User: The target is an ArsR family DNA-binding transcriptional regulator from Alphaproteobacteria.

Target sequence: MHTTKLSEAEISMAACLLTAMGNRKRMLILDIVSKNETSVGKLAVMLGMGQSALSQQLTILKNAELVQTRRDGHTIYYRTDSEQVRMILATLYELFDIAVPSPRDGEIANEILVTG

Starting minibinder: PSEAEKKAIYEAMASYAKAVELLDRIAEEVKRRHAERVAAGDPILDLEELEEDLPQVLELIEPLKEYNRRKYAEAEALL

Predicted structure:
Amino acid sequence: MHTTKLSEAEISMAACLLTAMGNRKRMLILDIVSKNETSVGKLAVMLGMGQSALSQQLTILKNAELVQTRRDGHTIYYRTDSEQVRMILATLYELFDIAVPSPRDGEIANEILVTG
Amino acid sequence: PSEAEKKAIYEAMASYAKAVELLDRIAEEVKRRHAERVAAGDPILDLEELEEDLPQVLELIEPLKEYNRRKYAEAEALL
Repeated sequence: MHTTKLSEAEISMAACLLTAMGNRKRMLILDIVSKNETSVGKLAVMLGMGQSALSQQLTILKNAELVQTRRDGHTIYYRTDSEQVRMILATLYELFDIAVPSPRDGEIANEILVTG
Repeated sequence: PSEAEKKAIYEAMASYAKAVELLDRIAEEVKRRHAERVAAGDPILDLEELEEDLPQVLELIEPLKEYNRRKYAEAEALL
């Protein structure tokens, strides 16, 4: 009884979480902001996205409560404090034998995707 | 293998099978939620964007299932 009820709730939470983060652009956004609080302007440059398209993706993530915002004057910063997001990203890196996401923050975020 | 080793192998196999079952249930819930969003209309994404999202979410889940199936087969081969 207890296990079945908890398992159903966990399935629903996992489905909701994966639906919100399970897009290539949104996963890249989460990867970036999980490491460093990042402004919308910097995110747009790092991802090669127009402002409107990026805003749409950030709204999806914010509505799912996967990211948090901080305003500093006219600049809006995004970060994630979600341990579930960090654990999922770390698991995916390990499962797909992807290089650990590390100092390439200071370089173009899509560099891994370019050399394929 | 010893009886203790066989027990550990069976327990690992059960864990991998359970993980696949849970991932299947998560994938079913993702598809169900997608169908509801298509039918009701999503406040942020249009139909084309919704249709693009579903395969990406499932692409996230399928390799995890395949990993666990492979680990199950590897453990089974030790028996």

Expert: All structures and outcomes here are computed, not measured.

User: The first candidate is L64D. Binder L64, in helix 2, rests against target L95. Would this variant lose grip?

Expert: Yes, its predicted grip loosens greatly, and no reliable bound arrangement emerges. Aspartate probably pays heavily for bringing charge into a hydrophobic patch. The start remains our reference, the best design so far.

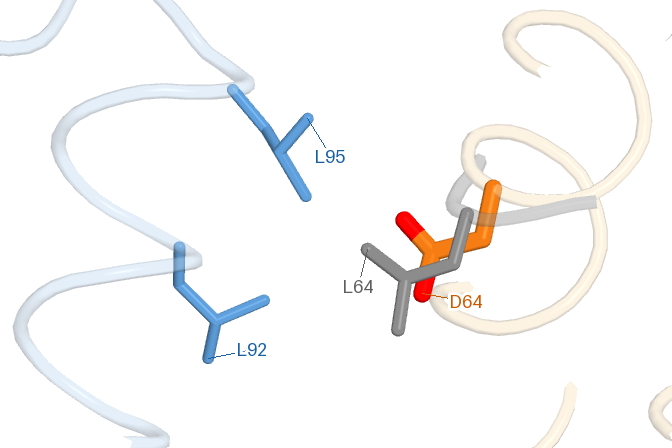
L64D laid onto the earlier design's pose, with the old side chain gray, the new one orange, and target L92 and L95 blue. The close-ups each come from a single predicted structure, whose polar contacts are dashed; the description keeps to bonds found in a majority of the models.

User: Binder V57, in helix 2, touches target T19 and G22, sharing a backbone hydrogen bond with the latter. Does V57T bind less or more avidly?

Expert: Far more avidly, as modelled, so it becomes the reference. Threonine keeps that bond, adds another to the target's G22 backbone, and contacts its L18 and T19, apparently satisfying polar and nonpolar neighbours together. Binder L64 trades target L95 for T91, which binder Y67 also reaches.

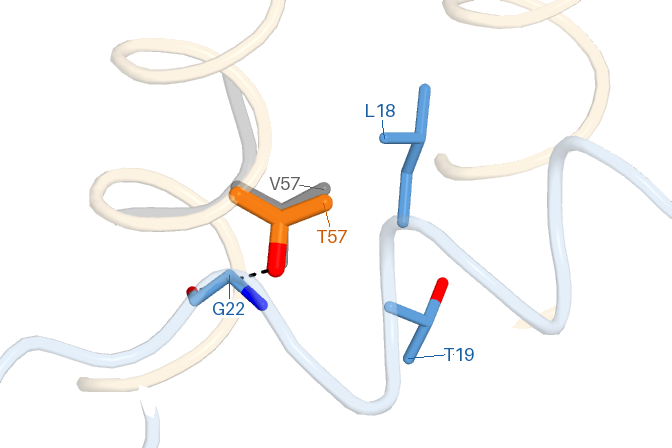
V57T beside target L18, T19 and G22.

User: In helix 1, binder E29 contacts target I11 and A15, while binder R33 grazes target S12, A15 and C16. Is E29M+R33L a help, a hindrance, or neither?

Expert: A large predicted hindrance. Methionine meets target I11, S12 and A15, and leucine meets A15. These contacts don't explain the drop, and neither mutation can be singled out.

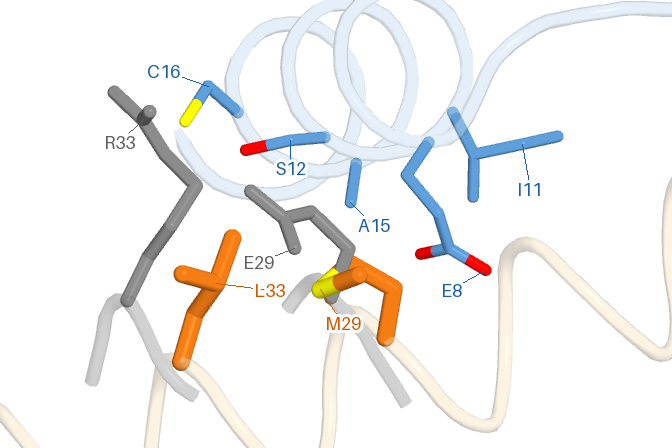
E29M+R33L near target I11, S12, A15 and C16.

User: Binder R25, in helix 1, touches target I11, and the binder's loop residue L45 touches target Q56 and I60. True or false: R25P+L45K weakens binding.

Expert: True, computed binding weakens. Proline retains target I11, while lysine retains I60 but nears the target's positive R26. Binder T57 and I61 lose target T19 and L18, respectively. Charge repulsion, proline's strain on the helix, or both could be responsible.

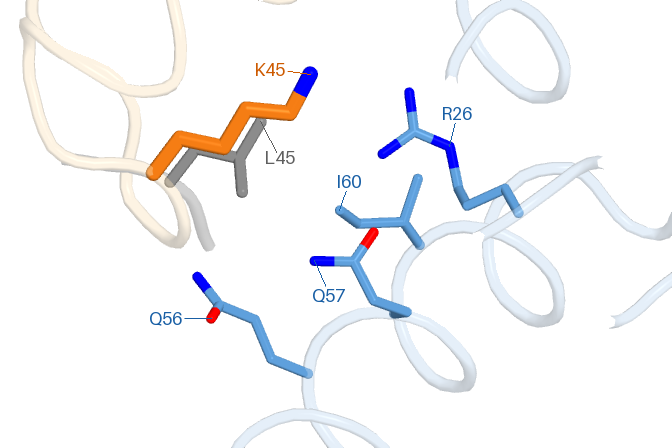
L45K among target R26, Q56, Q57 and I60.

User: Binder Q56, in helix 2, lies against target N23 and hydrogen-bonds to the target's R24 backbone. Would Q56D lose grip?

Expert: Yes, its grip is expected to loosen. Aspartate keeps both interactions, so the contacts leave this unexplained.

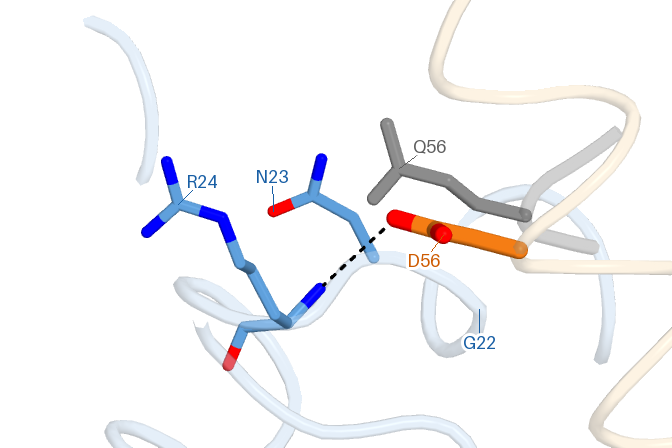
Q56D beside target G22, N23 and R24.

User: Binder T57 contacts target L18 and T19 and bonds to G22. Does T57S bind less or more avidly than the reference?

Expert: Less avidly, by prediction. Serine preserves the hydrogen bonds but loses the packing, which suggests that threonine's methyl group matters alongside its hydroxyl.

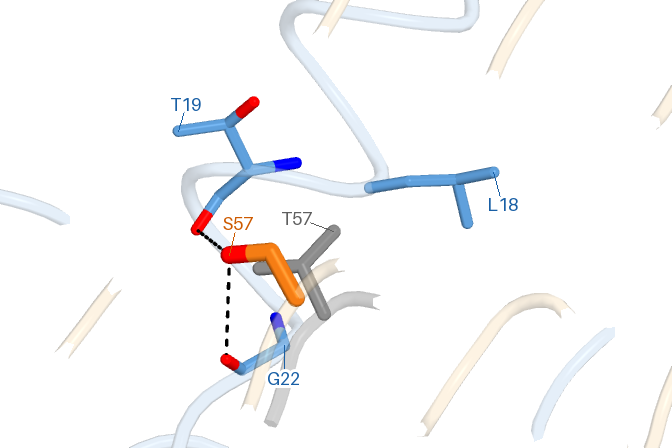
T57S with target L18, T19 and G22.

User: Back at binder Q56, which meets target N23 and R24, what is your verdict on Q56E?

Expert: A hindrance to modelled binding. Glutamate keeps the old interactions and even adds a hydrogen bond to target N23 and a salt bridge with R24. Since both acids fare worse here, stripping water from a negative charge may cost more than it returns.

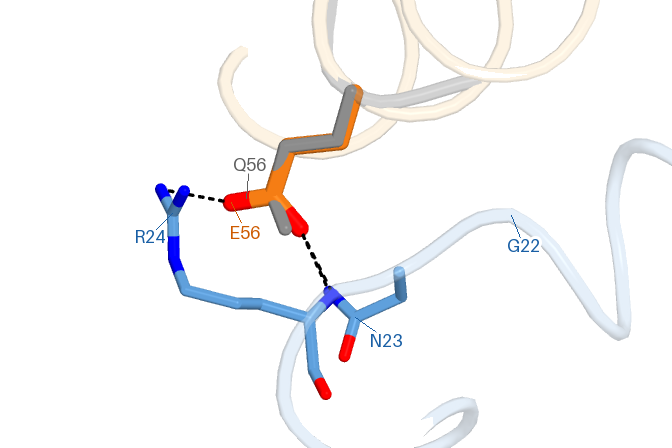
Q56E next to target G22, N23 and R24.

User: Binder R33 only brushes target S12, A15 and C16. True or false: R33Q makes a weaker binder.

Expert: False, it is predicted to be stronger and becomes the reference. Glutamine hydrogen-bonds to both the backbone and side chain of target S12. The shorter, neutral amide seems to fit where arginine finds little purchase.

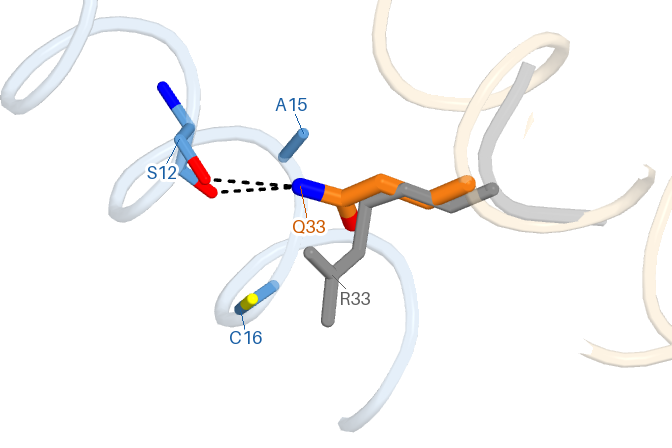
R33Q facing target S12, A15 and C16.

User: Binder K18, in helix 1, hydrogen-bonds to the backbone of target T4. Would K18Q loosen the grip?

Expert: No, the computed grip stays about the same, and the reference stands. Glutamine touches target T4 without the bond, and binder P63 loses target F96. A bond to this terminal loop is probably worth little.

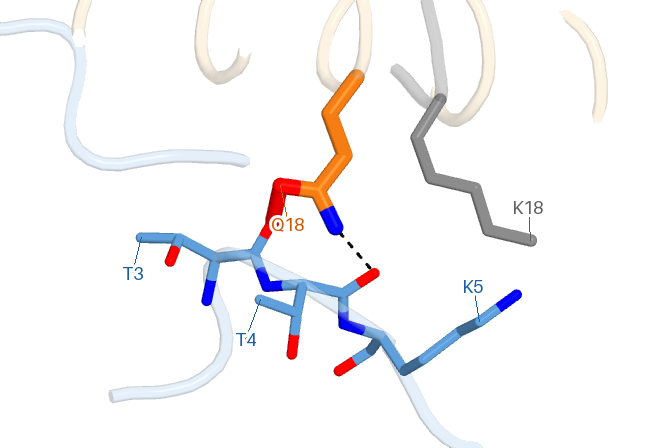
K18Q alongside target T3, T4 and K5.

User: In helix 2, binder D53 hydrogen-bonds to target N23 and forms a salt bridge with R26, while binder I61 contacts target L18. Does D53N+I61Y bind less or more avidly?

Expert: Far less avidly in the prediction, which yields no dependable placement on the target. Asparagine lacks the charge for a salt bridge and tyrosine may be too bulky, but their effects can't be separated.

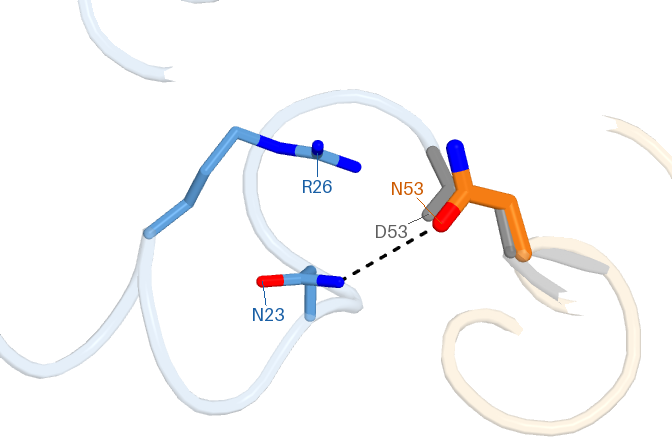
D53N with target N23 and R26.

User: Binder L22, in helix 1, touches target L6, and binder P63, in helix 2, touches target L92 and F96. Does L22D+P63L help, hinder, or do neither?

Expert: It helps predicted binding, and both mutations join the reference. Aspartate still touches target L6, whose backbone now bonds to binder R25. Leucine adds target L95 to proline's contacts, though binder L60 loses target G22. Fuller hydrophobic packing and a more regular helix are plausible reasons, but neither mutation is tested alone.

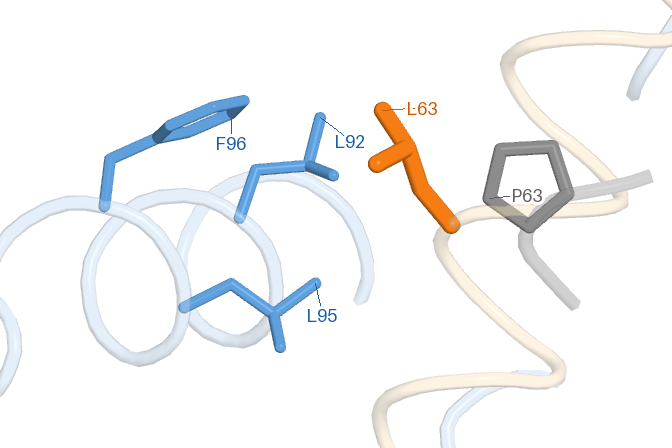
P63L against target L92, L95 and F96.

User: Binder T57 engages target L18, T19 and G22, while binder K71, later in helix 2, skims target E94. True or false: T57F+K71W weakens binding.

Expert: True, modelled binding becomes much weaker. Phenylalanine touches target T19 and G22 and keeps the backbone bond, but loses the hydroxyl's bond and the L18 contact. Binder L60 gains target L18 and G22, and tryptophan hardly reaches target E94. Losing threonine's fit is the likelier cause, though the pairing leaves that open.

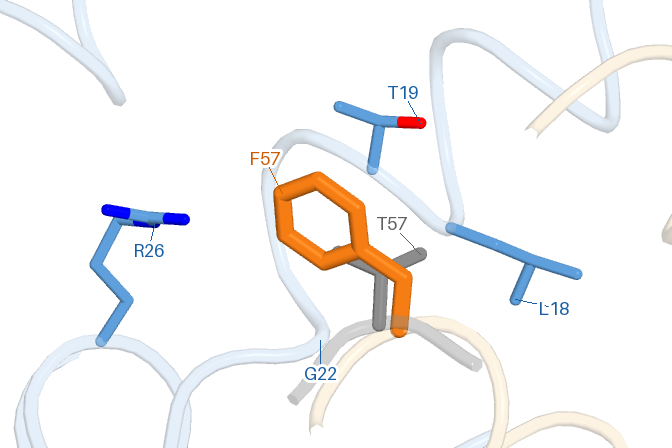
T57F amid target L18, T19, G22 and R26.

User: Binder A12, in helix 1, has no lasting target contact, and binder Q33 bonds to target S12. Would A12L+Q33Y lose grip?

Expert: No, its expected grip is about the same, so the reference stays. Leucine makes no steady contact either. Tyrosine exchanges the hydrogen bonds for packing against target C16 and T19, perhaps an even trade, while binder T57 loses target T19.

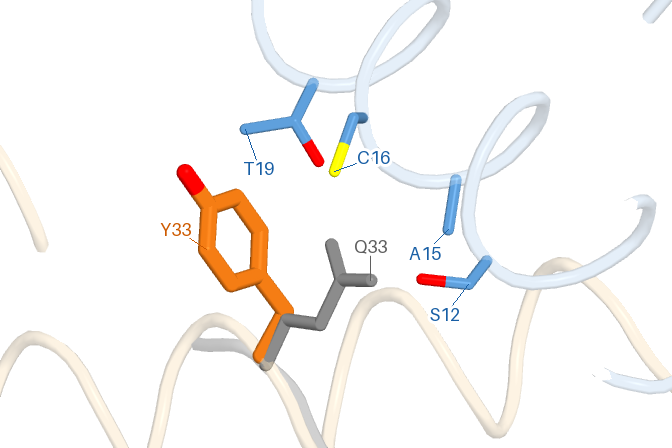
Q33Y near target S12, A15, C16 and T19.

User: Binder K18 now rests on target T4, and binder Q56 still meets target N23 and R24. Is K18Q+Q56G less or more avid?

Expert: About equally avid, as computed, and it isn't carried forward. Glutamine touches target T3 and K5, and glycine just grazes target G22. Binder T57 loses its side-chain bond to G22, while binder L60 gains target L18. Binder Q56 thus looks dispensable, unless the other changes compensate.

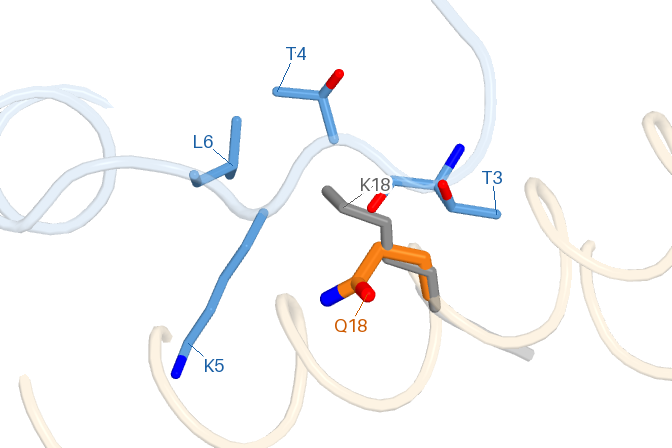
K18Q beside target T3, T4, K5 and L6.

User: Binder R25 bonds to the target's L6 backbone and touches its I11. What is your verdict on R25E?

Expert: Neither help nor hindrance to predicted binding. Glutamate keeps target I11 but drops the bond, which seems to matter little. Binder I26 loses target I11, and binder L60 regains target G22.

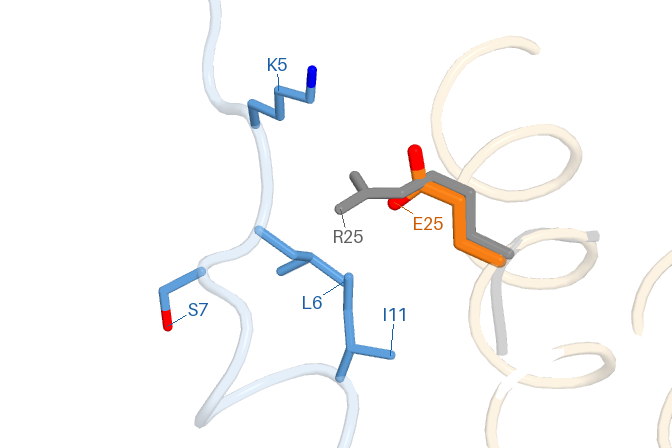
R25E with target K5, L6, S7 and I11.

User: Binder R25 meets target L6 and I11, and binder D53 pairs with target N23 and R26. True or false: R25D+D53E weakens binding.

Expert: False; modelled binding barely shifts. Aspartate swaps arginine's contacts for a salt bridge with target K5, possibly offsetting their loss, and glutamate keeps both partners. Binder K18 gains target T3, and binder L60 gains target G22.

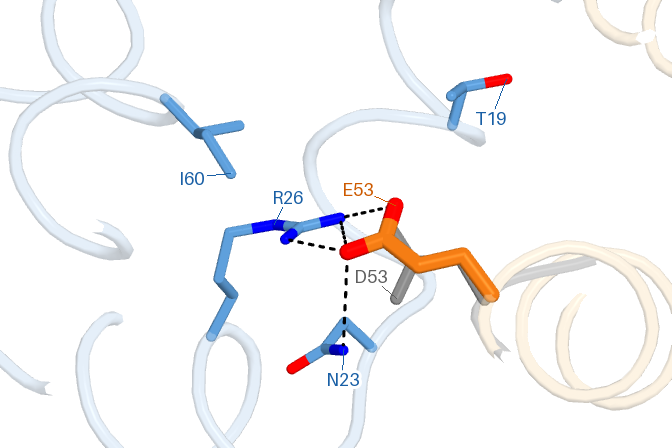
D53E among target T19, N23, R26 and I60.

User: Would D53E alone lose grip, given aspartate's bonds to target N23 and R26?

Expert: No, the predicted grip is essentially unchanged. Both interactions persist, suggesting that either acid can reach. Binder R25 adds a salt bridge with target E8, and binder L60 touches target G22.

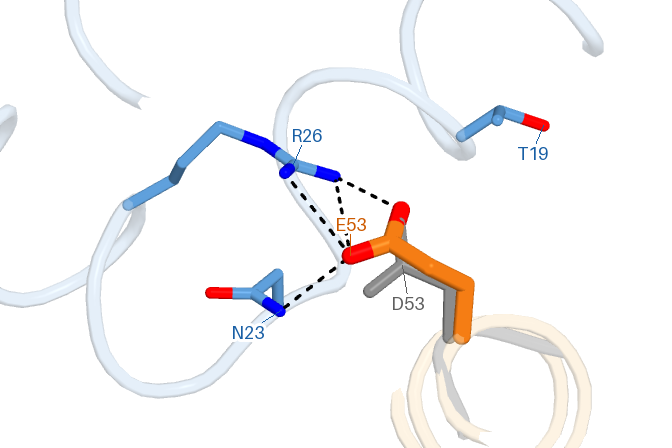
D53E facing target T19, N23 and R26.

User: Which candidate is best overall?

Expert: The reference carrying L22D+R33Q+V57T+P63L, which has a confidently modelled interface and is predicted to bind far better than the start.

Its sequence: PSEAEKKAIYEAMASYAKAVEDLDRIAEEVKRQHAERVAAGDPILDLEELEEDLPQTLELIELLKEYNRRKYAEAEALL

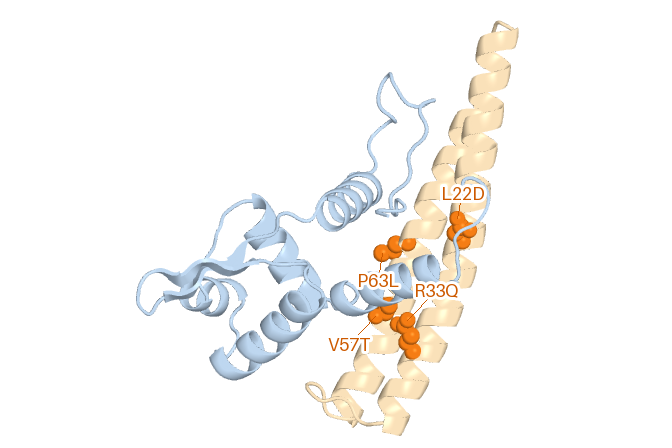
The final complex, with the target pale blue, the binder pale orange, and side chains that differ from the start as orange spheres.

User: What does this target want from a binder?

Expert: The predictions most clearly favor threonine at binder position 57, bonding to target G22 while packing against L18 and T19. They also favor glutamine over arginine at binder 33, facing target S12, and accept either acid at binder 53, facing target N23 and R26.

Hydrophobic side chains carry much of the remaining modelled interface. Binder L60, I61, L63, L64 and Y67 cover the patch around target L18, L92, L95 and F96. Binder I26 and V30 sit by target A15, and binder I44 and L45 by target I60. Binder positions 18 and 25 tolerate the polar swaps tried.

The predictions argue against aspartate at binder 64, acids at 56 and serine at 57. With less certainty, since they come in pairs, they also disfavor E29M+R33L, R25P+L45K, D53N+I61Y and T57F+K71W.